# A helical minibinder for a Megasphaera outer membrane protein

The target is an outer membrane protein from Megasphaera, possibly a single domain of it: MKLKKQLASLAVMGMMSLVAASSAFASGVGYVNFDTLVQSHKDFPKVSAQMQAAVKDANEQFAKKAPKMKTDQERQNLGRELAQNLSKLENKLIVPIEKDVVSKVDQVRKDKGLDCIVAQGAIISGNENATDETEAVKALLK

The starting design is a 77-residue minibinder: STEEARRVLEELKELKEEVERAVRKGAGPVARFRFLVKATGLMFPVYVVVRGEEDEELKRKLREELEKILKLIEKLR

Predicted complex (target, then binder):
């Protein structure tokens, strides 16, 4: 029994070497739902709350100050400043989450030996050959 | 001015088209925050141009487009 298994294992290894050499030039494709991954990130609830508060605050500041200004140019300057500050805050809060998600997607790609992982829905043809890696990446974002 | 109000209306229409495309593509919360920031940034110039505009039809269009954008953004949850 043991000797027969060893001989069969050597034959399978020889066949797997031939198949593995062919497979070394063909590798798999994964996909992820990127929006789901961002939502699953541990910091997303806090970032979401911070952005909602900042939008509310910007609206309140404009509502308080704009009527008291003397010119429409002053009102436009205030509005531009508030909008720029919101955009800066969005980048400060969201970009680190996106970068972390990309890093974890890349880790799953490497761990599973995939050539690439694409956004869900990006594959026009051949979807059935790609593997959904969303849950694997999601496990790393907690 | 009326020219400025029409310019802001065109910006609103352009943003609305962007949000419509994102909704059709099934975009989610990341897009929602991006569009909320953009829409908020347009609310300020809408206030300013409406304040100075005498054309009631143009003022109504500005308010209506902004409302449509905010409703569309809600679909990105």
């Amino acid at each position: 029994m043991k000797l027969k298994k060893q001989l069969a294992s050597l034959a399978v290894m020889g066949m797997m070497s031939l198949v593995a050499a062919s497979s070394a030039f063909a590798s798999g494709v994964g996909y992820v739902n990127f929006d789901t991954l961002v939502q699953s990130h541990k910091d997303f609830p806090k970032v979401s709350a911070q952005m909602q508060a900042a939008v509310k605050d910007a609206n309140e500041q404009f509502a308080k100050k704009a009527p008291k200004m003397k010119t429409d140019q002053e009102r436009q300057n205030l509005g531009r400043e508030l909008a720029q500050n919101l955009s800066k805050l969005e980048n400060k809060l969201i970009v680190p989450i996106e970068k972390d998600v990309v890093s974890k997607v890349d880790q799953v790609r490497k761990d599973k030996g995939l050539d690439c992982i694409v956004a869900q829905g990006a594959i026009i043809s051949g979807n059935e050959n790609a593997t959904d890696e969303t849950e694997a990446v999601k496990a790393l974002l907690k | 001015s009326t020219e400025e109000a029409r310019r802001v209306l065109e910006e609103l229409k352009e943003l609305k088209e962007e949000v419509e495309r994102a909704v059709r593509k099934g975009a989610g919360p990341v897009a929602r925050f991006r569009f909320l920031v953009k829409a908020t940034g347009l609310m300020f110039p809408v206030y300013v141009v409406v304040r100075g505009e005498e054309d009631e039809e143009l003022k109504r269009k500005l308010r209506e487009e902004l409302e449509k954008i905010l409703k569309l953004i809600e679909k990105l949850r």

The binder lays its second helix along a helical surface of the target. Near the start of helix 2, binder P29, V30 and F33 meet a patch that includes target V38, F44 and M51. In the middle, binder L36, V37 and T40 cover target V55 and L86. Farther along, binder F44 and Y47 meet target F62, while binder V48 and R51 lie against target R75.

All structures and binding effects here are computed and would need experiments to confirm them.

## The two ends and the middle of helix 2

The first mutant combines P29G and V30L, and the predicted verdict is improved binding. Glycine gives up proline's packing against target Q39 and F44 but makes backbone hydrogen bonds to D35 and Q39. Leucine keeps valine's contact with target V38 and extends to F34, D35 and I94. This comparison cannot divide the credit, and both substitutions enter the running best.

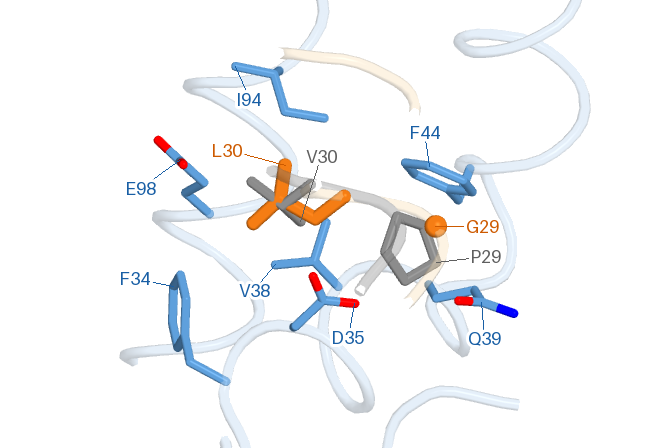
P29G and V30L near target D35, V38, Q39, F44 and I94, with old side chains gray, new ones orange and target residues blue. Only one of the repeated predictions is pictured each time, with dashes for its possible hydrogen bonds; only those that persist from model to model count as bonds in the text.

Built from the running best, the mutant with A22E and L36Y is predicted to be a far weaker binder. Binder position 22, in helix 1, has no steady target contact as either residue. Position 36, midway along helix 2, rests on target V55 before and after. These contacts do not explain the loss, and the pair is dropped.

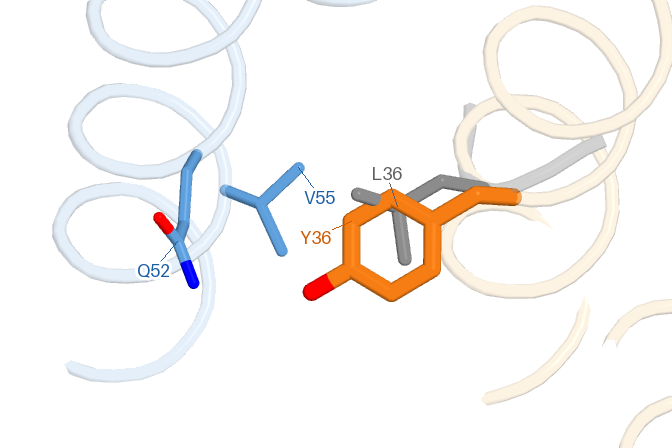
L36Y beside target Q52 and V55.

For V48S, we would expect binding to be far weaker than the running best's. Valine, late in helix 2, sits against target D72, R75 and Q76, whereas the serine mutant cannot be placed reliably on the target. Even polar side chains have carbon stems that a small hydrophobic group can cover, which may be why valine suits this spot. V48 stays.

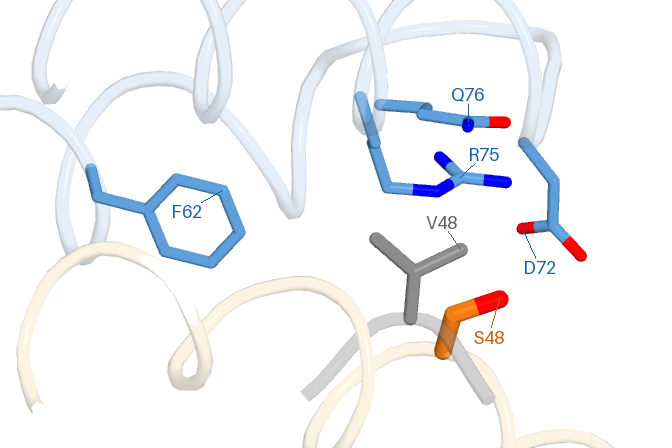
V48S with target F62, D72, R75 and Q76.

G29P probably leaves the binder holding the target more tightly, according to the prediction. The restored proline again lies against target Q39 and F44, and binder L30 now supplies a backbone hydrogen bond to Q39. Proline is often comfortable in a helix's first turn, so its ring may offer both rigidity and packing. It is kept. The running best now differs from the start only by V30L, which isolates leucine's benefit.

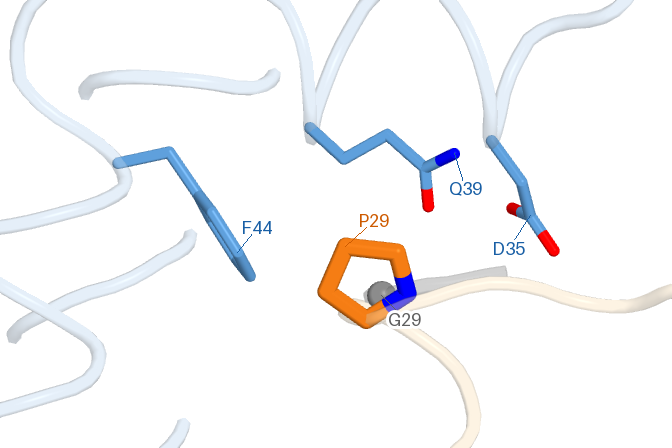
G29P with target D35, Q39 and F44.

Against the running best, the mutant with L30M and F44D loses heavily on predicted affinity. No dependable bound arrangement emerges, so its new contacts are unknown. Binder L30 otherwise touches target D35, V38, F44 and I94, and binder F44 fits among target A58, F62, G79, L82 and A83. A charge in that nonpolar hollow seems the likelier problem, although it is not tested alone. Neither substitution is kept.

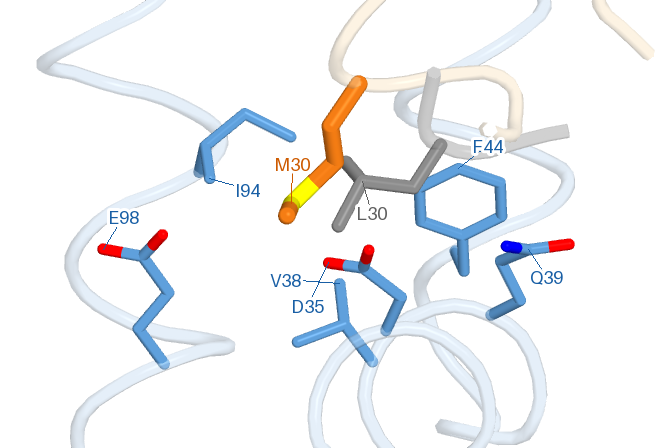
L30M near target D35, V38, Q39, F44 and I94.

L36Y on its own seems to hurt modelled binding badly. This time tyrosine loses leucine's steady contact with target V55, and neighbouring binder V37 comes away from target L86 and E90. The large ring may prevent the middle of the helix from seating closely. L36Y could therefore account for the earlier loss without A22E, and leucine remains.

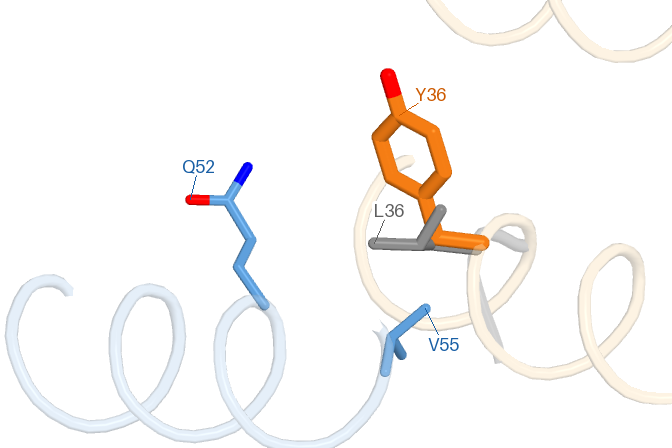
The single substitution L36Y beside target Q52 and V55.

## The patches around target M51 and F62, and binder helix 3

For F33I, the computed verdict is improved binding. Phenylalanine touches target V47, S48, M51, E90 and I94, while isoleucine settles on target F44, S48 and M51. Binder V37 also loses contact with target M51 and E90, so broader coverage is not the explanation. A compact, branched side chain may simply fit with less strain. I33 joins the running best.

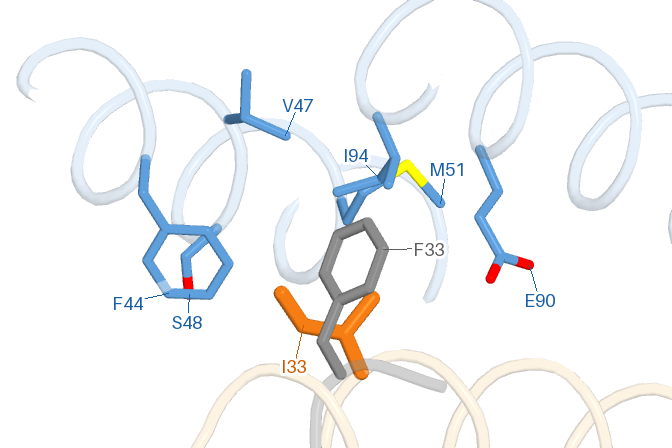
F33I among target F44, V47, S48, M51, E90 and I94.

Made from that design, the mutant with R60K and K61E is predicted to be neither stronger nor weaker. Both positions lie in binder helix 3 and make no lasting target contact before or after, which presumably explains why even a charge reversal matters little. The running best is unchanged.

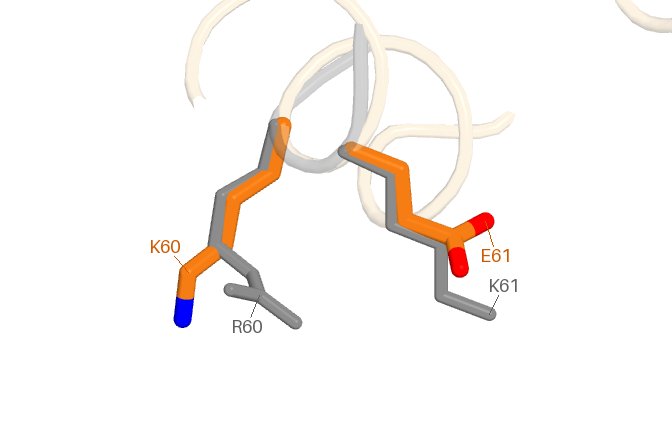
R60K and K61E, with no target residue close enough to be drawn.

With F44H and Y47S together, we would expect much weaker binding than the running best's. Histidine retains target F62 and G79 but loses A58 and L82. Serine, a turn farther along, retains target F62 but loses A66. Both substitutions reduce the cover over a nonpolar surface, a plausible cause that this mutant cannot assign to either one. Both are set aside.

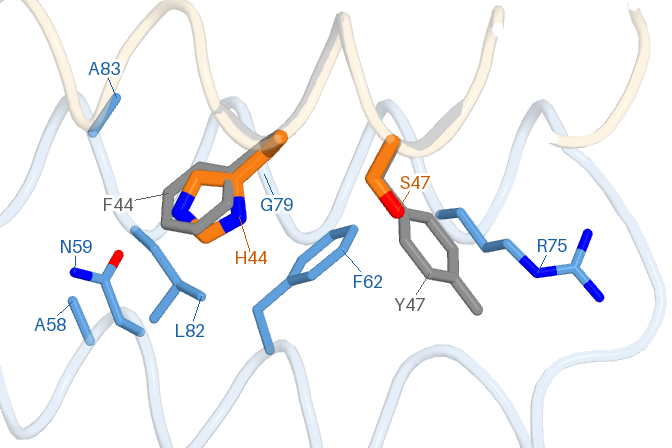
F44H and Y47S near target A58, F62, G79 and L82.

I33W is predicted to leave the binder gripping the target far less tightly. Tryptophan gains a hydrogen bond to target S48 and touches Q52, but surrenders isoleucine's contacts with target F44 and M51. The indole may be too bulky for the place isoleucine occupies, and the hydrogen bond apparently cannot repay the lost packing. I33 stays.

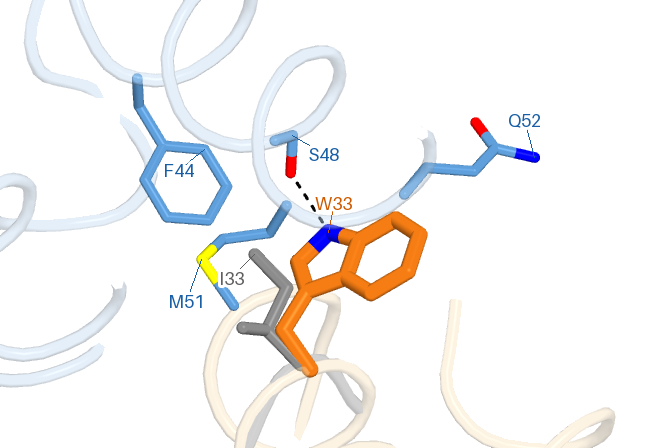
I33W with target F44, S48, M51 and Q52.

Against the running best, Y47N roughly ties on predicted affinity. Asparagine still touches target F62, though it no longer reaches A66. The tyrosine ring thus appears dispensable, which points toward F44H as the main cost in the earlier pair, with the caveat that asparagine is not serine. Y47 is retained.

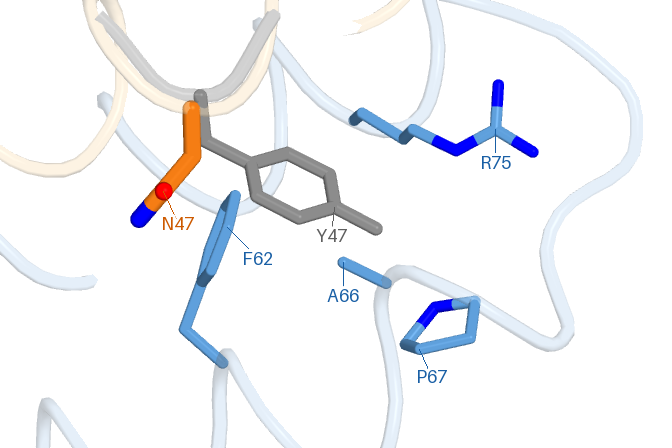
Y47N with target F62, A66, P67 and R75.

The pairing of A31L and V48F seems to hurt computed binding severely. Binder position 31 only grazes the target, at Q39 before and D35 after. Phenylalanine at 48 keeps target D72 but loses R75 and Q76. Together with V48S, this suggests that size matters here as well as hydrophobicity, although A31L may contribute. Neither is carried forward.

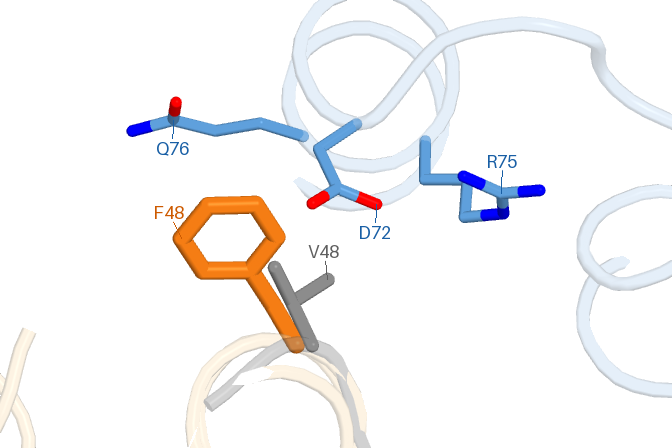
V48F beside target D72, R75 and Q76.

For F44Y with Y47I, the predicted verdict is steady binding. Tyrosine at 44 preserves packing against target F62, G79 and L82, and adds hydrogen bonds to N59 and the backbone of A58. Isoleucine at 47 keeps target F62 and loses A66. A six-membered aromatic ring seems to be what position 44 needs, with no net gain evident from the added bonds in this pair. The running best stands.

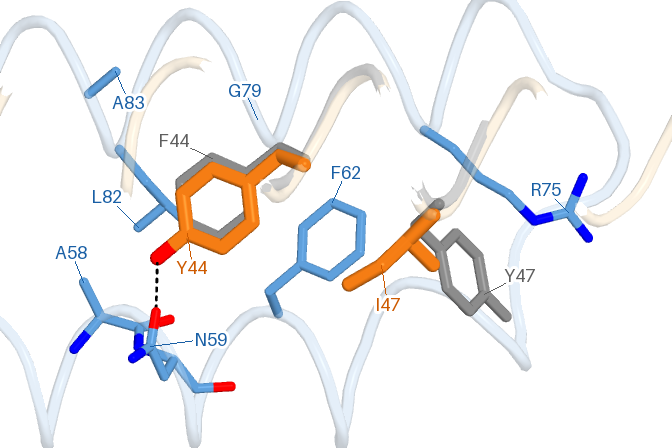
F44Y and Y47I near target A58, N59, F62, G79 and L82.

## The polar rim and the adjoining core

The L30R mutant, built from the running best, is modelled as about an equal binder. Arginine still lies against target D35, V38 and F44 and keeps the backbone hydrogen bond to Q39. It adds contact with target I94 and a salt bridge to E90, while binder R34 loses its bridge to target E98. Its long carbon stem may stand in for leucine as the electrostatic changes offset each other. L30 remains.

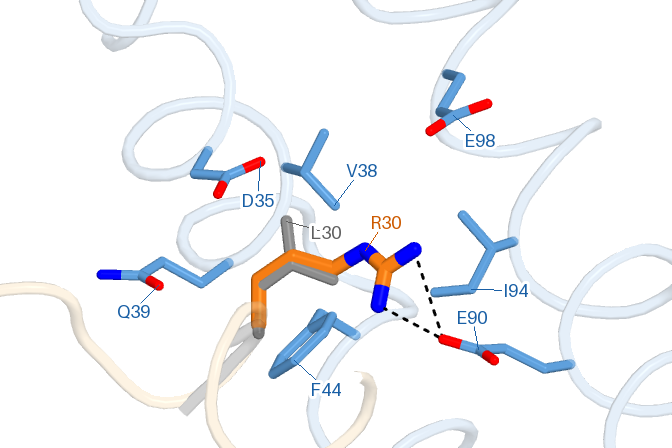
L30R near target D35, V38, F44, E90, I94 and E98.

For R32F with M43S, we would expect stronger binding than the running best's. Arginine at 32 only brushes target Q52, whereas phenylalanine packs against it, and the binder's terminal R77 gains a hydrogen bond to the same glutamine. Position 43 skims target N59 as either residue. Better cover of Q52 is a plausible source of the gain, but neither substitution is isolated. Both are kept.

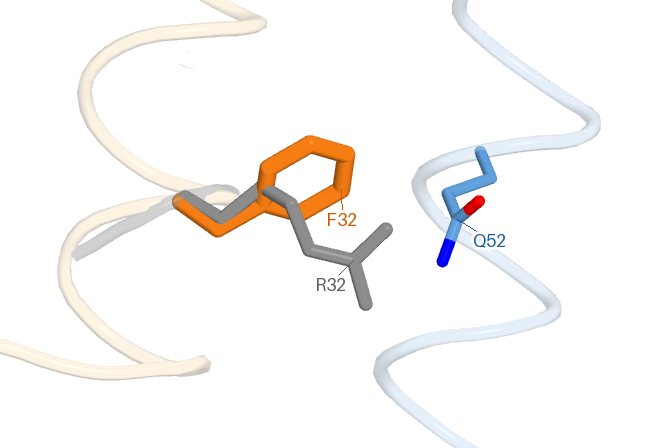
R32F beside target Q52.

I33N with F44L probably leaves the binder attached far less tightly, as modelled. Asparagine forms hydrogen bonds to target S48 and Q52 but loses M51, and binder R77 no longer bonds to Q52. Leucine keeps target F62, G79 and L82 but misses A58. Lost hydrophobic packing at either position could be responsible, and the pair is discarded.

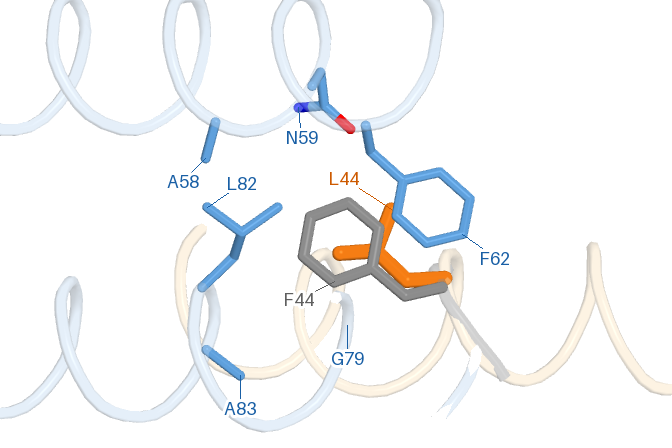
F44L near target A58, F62, G79 and L82.

## The interface as a whole

The best design overall carries V30L, R32F, F33I and M43S, and is predicted to bind far better than the start: STEEARRVLEELKELKEEVERAVRKGAGPLAFIRFLVKATGLSFPVYVVVRGEEDEELKRKLREELEKILKLIEKLR

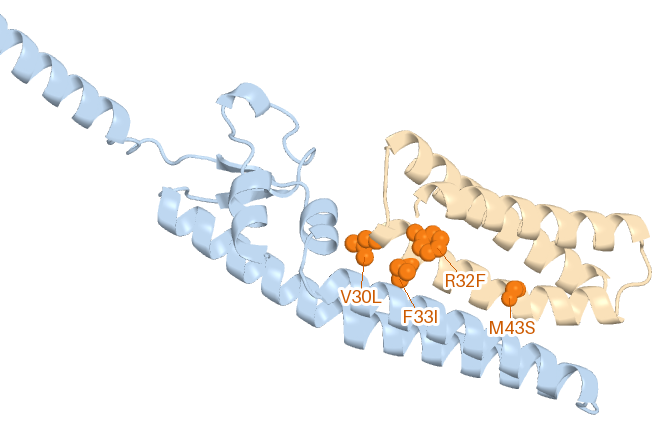
The final complex, with the target pale blue, the binder pale orange and side chains that differ from the start as orange spheres.

The predictions favor a closely fitted hydrophobic stripe along binder helix 2. It begins with proline at 29 and a side chain longer than valine at 30, either leucine or arginine. It continues with compact isoleucine at 33 against target M51 and leucine at 36 against target V55. It ends with phenylalanine, or probably tyrosine, at 44 beside target F62, and valine at 48 against target D72, R75 and Q76.

Around this stripe, phenylalanine at binder position 32 and serine at 43 are favored as a pair, while positions 47, 60 and 61 tolerate change. Binder V37 and T40 add packing, and R34 and R51 form salt bridges with target acidic residues, though none of these four is varied.

The predictions argue against tryptophan at binder position 33, tyrosine at 36 and serine at 48. Less certainly, because the evidence comes from paired substitutions, they also disfavor asparagine at 33, phenylalanine at 48, and aspartate, histidine or leucine at 44. Across this surface, they favor nonpolar side chains of matching size over extra bulk or hydrogen bonds gained at the expense of packing.